Changing a nanobody against a SnoaL-like protein

The nanobody covered a patch of a SnoaL-like domain-containing protein from Hyphomonadaceae where strands, helices and loops brought aromatic and aliphatic side chains together among a few polar ones. All structures and binding outcomes here were computed, and none was measured.

Target sequence: MGKEAFSRWLAAYAAALSNGNWTSCAKLFTEDAIFLPTPFDSPVRGGDRISAHLQAAWSRFDRVDFTAEAIAPGWAHWHVAAGLDVLEESVRFDGLLNAEFTGAEACTRLVLWTESLSPHEDDILAQRDA

Starting nanobody: QVQLVESGGGLVQAGGSLRLSCAASGFTLGLSVVHWYRQAPGKEREWVAAILVILGSGHYADSVKGRFTISRDNAKNTVYLQMNSLKPEDTAVYYCNVILLLTTEPKYDYWGQGTQVTVSA

The predicted pose of the binder on its target:
């Protein structure tokens, strides 16, 4: 898949998450697609289940502002600002994604690497100092 | 399986201090909001404080601001409520409540059993 086609898919993905359009989100994946929310999680299979998983994962936040920039075909740097209105706070997430495709612009495999903005955690991605 | 254990309650004289603990097992608190609530006999449960654990930022009800401090110890997977300058009006059962922010599990809202705080005049 070329970089322009991937950028279109990525924009559609970011928009679906930001706008909460879960029907559109499900259509971004093939029927047999595999989603790894982290490399250590059990796979989520199928576009409907992947969309439901993403909906559930982000639903505790009042707002989600998902942005992403393609850095190579099938690779993107992404960012989320997720709001908690009662606390007047925003949690920020940053990471990489890898997306694989067939020729139909539907994702067959999506993997996320996620970093949350925190001083210190037991997150394996943050462990370089201890 | 998530478990929350509050501790640190007890009897204290007015003006004294106590530190409550909320220790979690079964998940890491990092992507959660931890609340403290309290309930005096015959009254509605009252929100006291919250921490957005990943940022470490504390939020307080006006009635406790300046006297109570919420904090975390990520290594112990525990949130604390330091209660200073205690007043008889602070007498209540204190409950820890955890809201998991980024979870796909149907249950995302967990409560401890409560710990009694009694402030004598």
């Amino acid at each position: 898949m070329g970089k322009e086609a991937f950028s279109r898919w990525l924009a559609a993905y970011a928009a679906a998450l930001s706008n909460g359009n879960w029907t559109s989100c499900a259509k971004l994946f093939t029927e047999d697609a595999i989603f790894l929310p982290t490399p250590f999680d059990s796979p989520v299979r199928g576009g409907d289940r992947i969309s439901a998983h993403l909906q559930a994962a982000w639903s505790r936040f009042d707002r989600v502002d998902f942005t992403a920039e393609a850095i190579a075909p099938g690779w993107a740097h992404w960012h989320v600002a997720a709001g908690l209105d009662v606390l007047e706070e925003s949690v920020r997430f940053d990471g990489l994604l890898n997306a694989e495709f067939t020729g139909a612009e539907a994702c067959t495999r999506l993997v996320l690497w996620t970093e949350s903005l925190s001083p210190h955690e037991d997150d394996i991605l943050a462990q370089r100092d201890a | 399986q998530v478990q929350l254990v509050e501790s640190g309650g007890g009897l204290v004289q007015a003006g004294g201090s106590l530190r409550l603990s909320c220790a979690a097992s079964g998940f890491t608190l990092g992507l959660s909001v931890v609340h403290w609530y309290r309930q005096a006999p015959g009254k509605e449960r009252e929100w006291v404080a919250a921490i957005l654990v990943i940022l470490g930022s504390g939020h307080y009800a006006d009635s406790v601001k300046g006297r109570f401090t919420i904090s975390r110890d990520n290594a112990k997977n525990t949130v604390y409520l330091q209660m200073n300058s205690l007043k008889p009006e602070d007498t209540a059962v204190y409950y820890c409540n955890v809201i998991l922010l980024l979870t796909t599990e149907p249950k995302y809202d967990y409560w401890g059993q409560g710990t009694q705080v009694t402030v004598s005049a």

Numbering runs sequentially along each chain, without an antibody scheme. At the start, the binder's CDR1 loop touched target L87 and F93, CDR2 lay across the strands around target E89 and V91, and CDR3 reached target A57, W58, R60 and F61. Each candidate was made from, and compared with, the best design so far.

1. The first candidate combined L52R and Y108W. Binder L52 had rested on target L84, E89 and V91, and binder Y108 on target R60. Predicted binding was weaker, and neither change was kept. The nanobody could not be placed reliably; a charge beside hydrophobic residues or a bulkier ring may have been responsible.

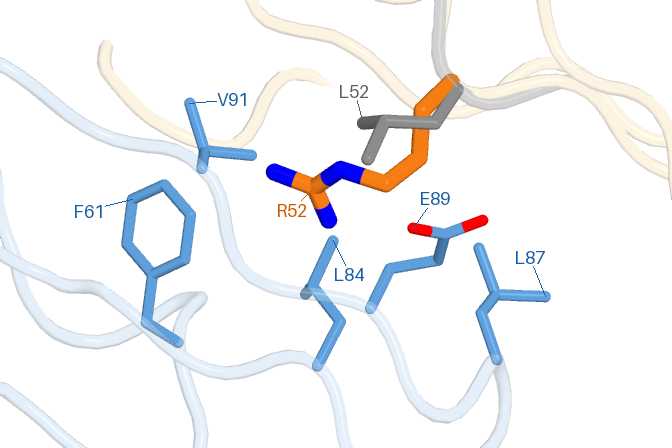
L52R is laid onto the earlier pose near target L84, E89 and V91, with the old side chain gray, the new one orange and target residues blue. The close-ups each come from a single predicted structure, whose polar contacts are dashed; the text goes by what most predictions agree on, which may be fewer bonds.

2. L102F changed a CDR3 leucine that touched target A57, W58 and F93. It was predicted to improve binding and was carried forward. Phenylalanine kept those partners, while binder L31 gained contact with target S116, and binder L55 with target P119. The larger ring probably fitted this aromatic patch more fully.

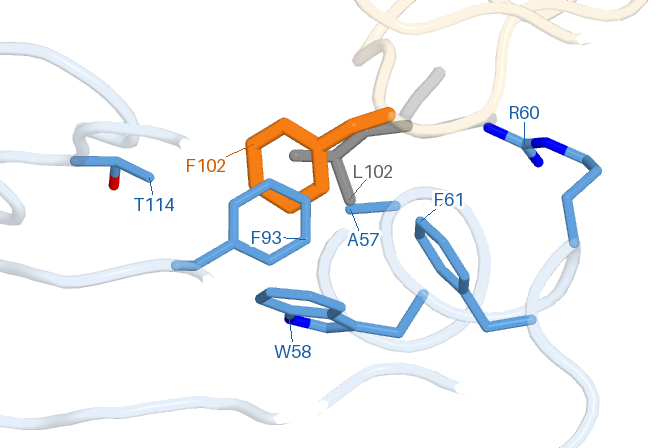
L102F is shown among target A57, W58, F61 and F93.

3. L31M and H59V came next. Binder L31 had touched target F93 and S116, while binder H59 lay against target L87 and hydrogen-bonded to E89. The pair was predicted to impair binding greatly and was dropped. No dependable complex emerged, but valine cannot make histidine's side-chain hydrogen bond, which may have contributed.

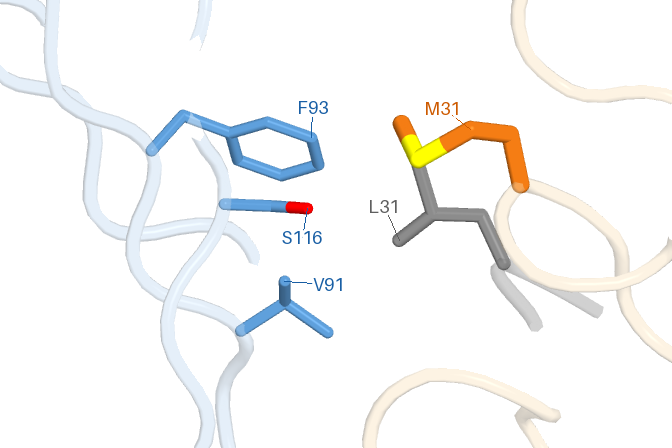
L31M appears beside target V91, F93 and S116.

4. T104P replaced a CDR3 threonine lying against target H53. The change was predicted to be damaging, so threonine stayed. Proline still touched H53, leaving the loss unexplained by contacts.

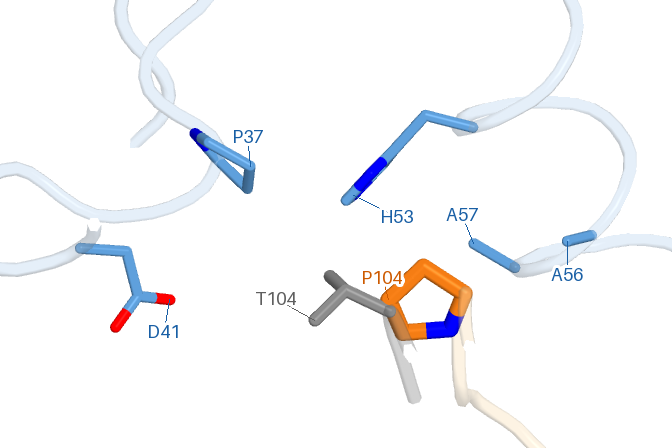
T104P is shown near target H53, A56 and A57.

5. V33I, L101F and T104I enlarged binder residues that touched target L87, the F61 and L84 pair, and H53, respectively. Predicted binding was much weaker, and all three were discarded. The binding position was uncertain; the combined bulk may have crowded the interface.

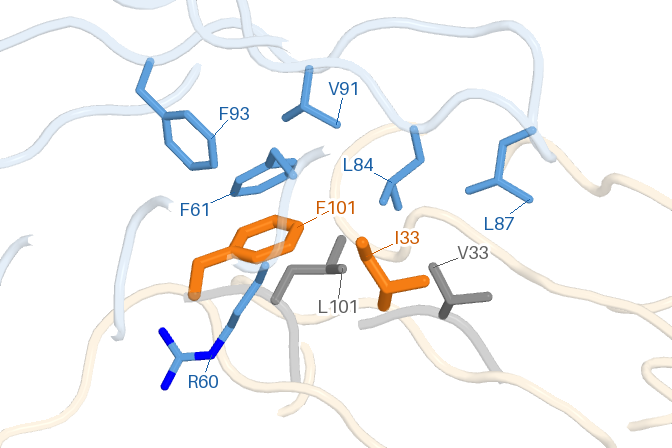
L101F and V33I appear with target F61, L84 and L87.

6. L55V and L100G shortened two binder leucines, the first against target E89 and P119, the second only grazing target R60. Together they were predicted to be very damaging and were not kept. With no reliable placement, lost CDR2 packing and a more flexible CDR3 were both possible causes.

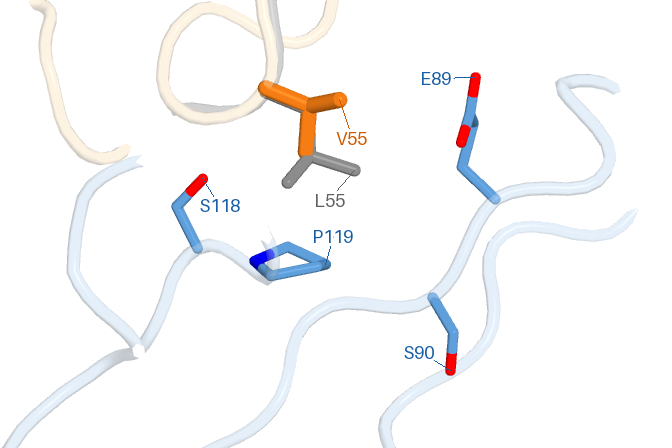
L55V is overlaid on the earlier pose near target E89 and P119.

7. L31Q was paired with I54G. Binder L31 had contacted target F93 and S116, and binder I54 target V91 and S116. The changes were predicted to impair binding severely and were dropped. The complex could not be modelled with confidence, but both removed hydrophobic surface that probably suited the target's strands.

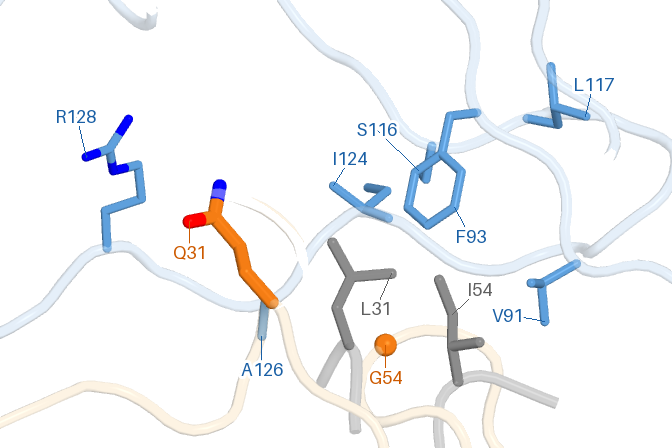
I54G and L31Q are shown with target V91, F93 and S116.

8. D109E lengthened an acidic CDR3 residue that had no lasting contact with the target. It was predicted to be tolerated, with no clear gain, so aspartate stayed. Glutamate kept the charge and likewise found no regular partner, which probably explained the indifference.

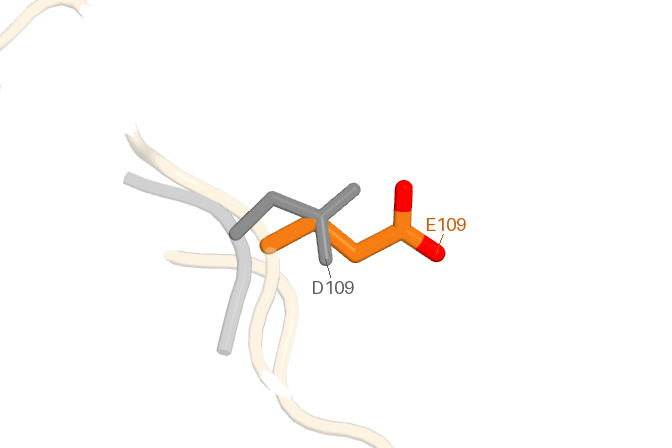
D109E is shown with no target residue close enough to draw.

9. F102N and T104P altered the binder ring lying on target A57, W58 and F93 and the threonine beside target H53. Predicted binding was weaker, and the pair was set aside. Its placement was uncertain. Losing the ring plausibly cost packing, although T104P had also been unfavorable alone.

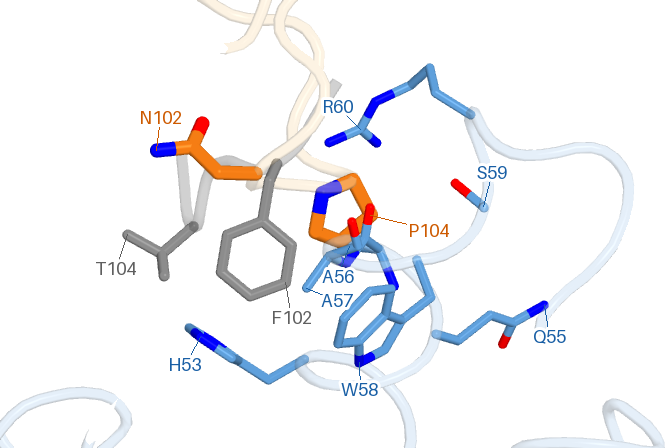
T104P and F102N are laid onto the earlier pose near target H53, A57 and W58.

10. L31I and T104P changed the binder leucine on target F93 and S116 and the threonine on target H53. This candidate was predicted to bind more strongly and became the best design so far. Binder I31 touched F93, P104 touched H53, and binder F102 gained target F61. Since proline alone had been unfavorable, the branched isoleucine probably supplied the benefit, alone or in concert with it.

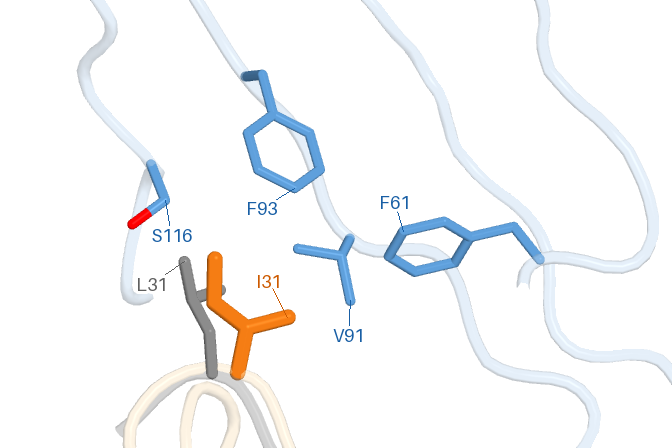
L31I appears among target F61, V91, F93 and S116.

11. L52Y and F102Y introduced two tyrosines. Binder L52 had touched target L84, E89 and V91, and binder F102 target A57, W58, F61 and F93. Predicted binding was essentially unchanged, and neither was adopted. The nanobody sat differently: its Y52 touched target L87 and P119 and hydrogen-bonded to the P119 backbone, while its Y102 made a backbone hydrogen bond with target S116. The tie therefore said little about tyrosine in the earlier arrangement.

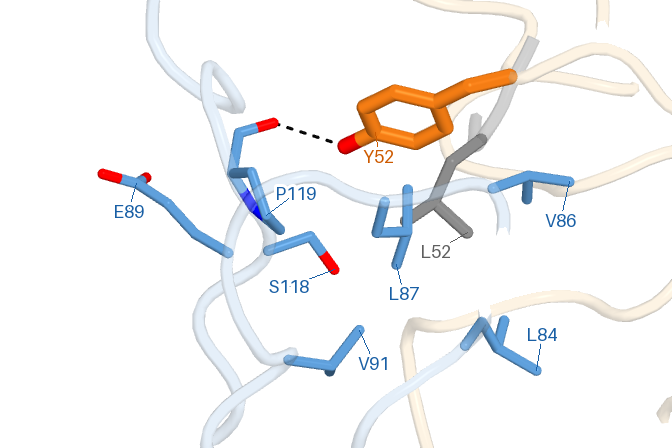
L52Y is shown with target L84, L87, E89 and P119.

12. G56N, E105D and K107E came together. Binder G56 and K107 had no persistent target partners, and binder E105 made a backbone hydrogen bond with target R60. The set was predicted to be advantageous and was carried forward. D105 kept that bond and the others stayed unengaged, so contacts did not explain the gain.

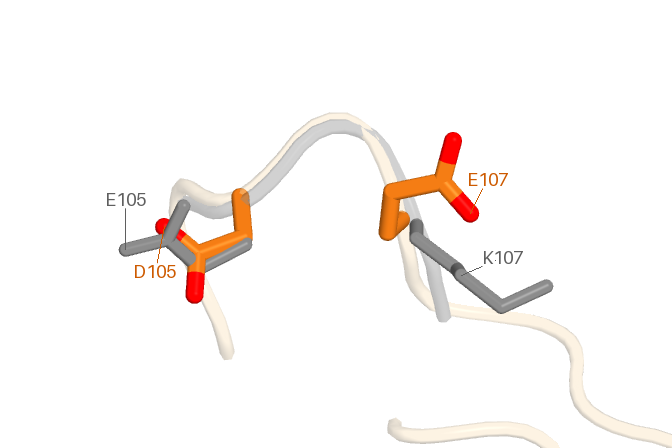
E105D and K107E are shown with no target residue within drawing range.

13. L55G removed the CDR2 side chain resting on target E89 and P119. Predicted binding was far weaker, so leucine stayed. Glycine merely brushed target S118 and P119, and although binder L52 gained P119, binder S57 lost its hydrogen bond to E89. The side chain apparently both covered the target and helped position its loop.

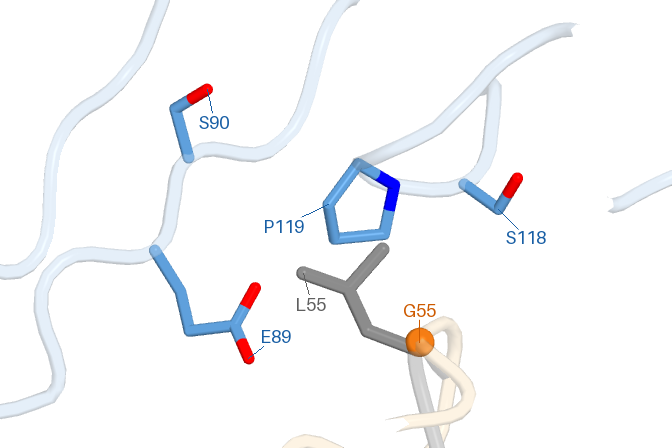
L55G appears near target E89, S118 and P119.

14. V33Q, S57Y and P104W changed binder residues that, respectively, touched target L87, hydrogen-bonded to E89 and touched H53. They were predicted to be highly damaging and were discarded. No trustworthy placement was found; added bulk, polarity beside L87 or loss of the serine bond could each have mattered.

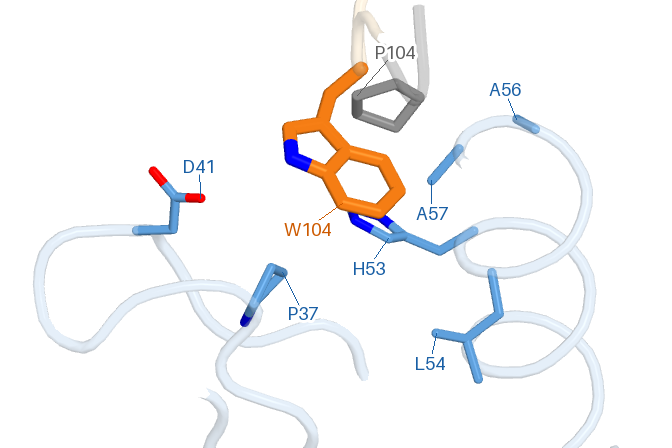
P104W is overlaid on the earlier pose near target H53, A56 and A57.

15. I31L restored the original leucine where binder I31 touched target F93. The reversal was predicted to impair binding, and isoleucine was retained. Leucine reached target S116 as well as F93, yet fared worse. This isolated the preference for isoleucine, which probably reflected shape more than reach.

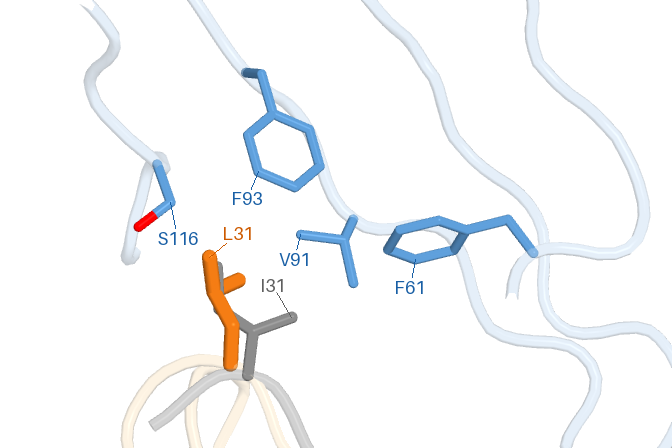
I31L is shown beside target V91, F93 and S116.

16. L55M and P104S replaced the binder leucine on target E89 and P119 and the proline on target H53. Predicted binding was stronger, and both were carried forward. M55 lay on P119, while S104 touched H53 and hydrogen-bonded to it. Binder I31 gained target V91, and the backbone bond with target R60 passed from binder D105 to L100. The new serine bond may have helped, but neither change was tested alone.

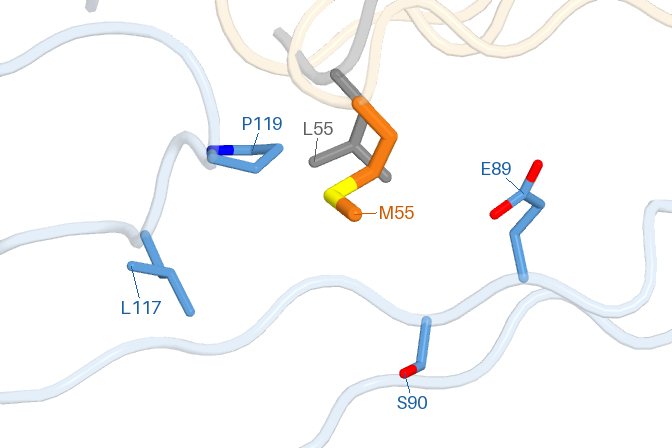
L55M appears with target E89, S90, L117 and P119.

17. T28V accompanied L100A. Binder T28 had no regular target contact, and binder L100 made a backbone hydrogen bond with target R60. The pair was predicted to impair binding sharply and was dropped. V28 stayed unengaged, A100 only grazed R60, and binder I31 lost target V91. As glycine at 100 had also featured in a large loss, leucine may have supported the shape of CDR3.

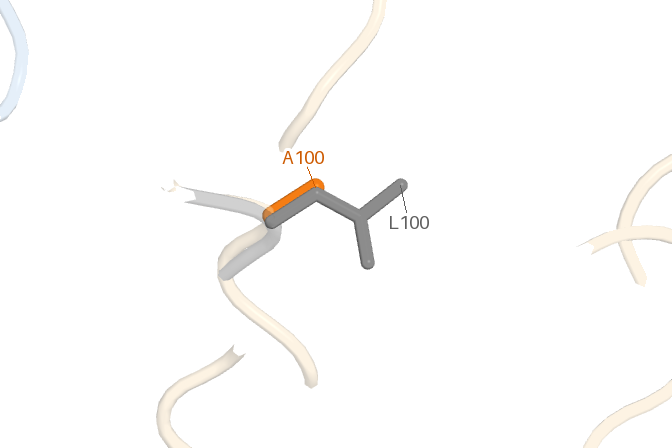
L100A is shown without any target residue near enough to draw.

18. G30D and Y108R changed a CDR1 glycine with no steady partner and the CDR3 tyrosine lying on target R60. Predicted binding was much weaker, and neither was kept. The model gave no reliable arrangement; repulsion between arginines or strain from replacing glycine could have contributed.

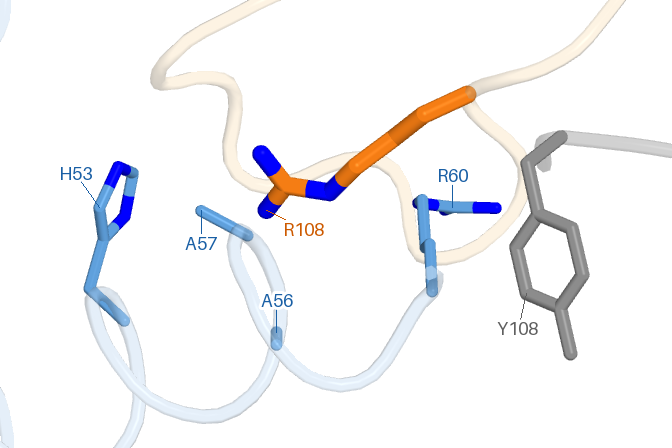
Y108R appears near target H53, A56, A57 and R60.

The best design overall was candidate 16, carrying L31I, L55M, G56N, L102F, T104S, E105D and K107E. Its predicted binding was far stronger than that of the starting nanobody, and its interface was modelled with confidence.

Final nanobody: QVQLVESGGGLVQAGGSLRLSCAASGFTLGISVVHWYRQAPGKEREWVAAILVIMNSGHYADSVKGRFTISRDNAKNTVYLQMNSLKPEDTAVYYCNVILLFTSDPEYDYWGQGTQVTVSA

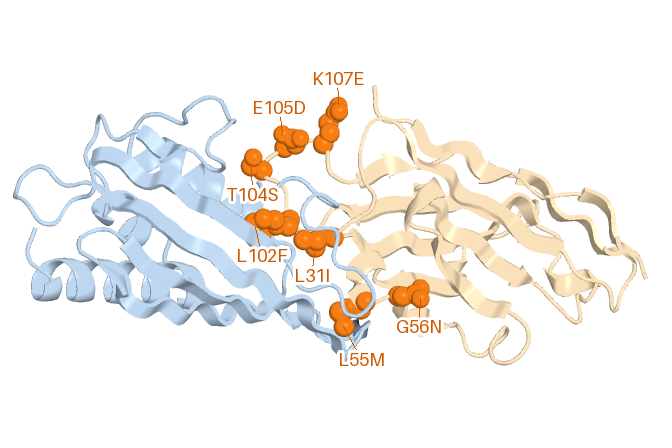
The final complex shows the target in pale blue and the binder in pale orange, with side chains that differ from the start as orange spheres.

Against this target, the predictions favored a hydrophobic center, most clearly binder F102 against target A57, W58, F61 and F93, and binder I31 against target V91 and F93. Aliphatic binder residues V33, L52, I54 and L101 covered the surface around target L84, L87 and V91, and a sizeable nonpolar side chain at binder position 55 covered target P119.

Around that center, the favored design had binder S57 and H59 hydrogen-bonding to target E89, a small polar S104 bonding to target H53, and the binder's L100 backbone and Y108 ring engaging target R60. The predictions argued against glycine at binder position 55. With less certainty, because the changes came in groups, they also disfavored shrinking 54 or 100, placing arginine at 52 or 108, replacing the partners of target E89, and enlarging several contact residues at once.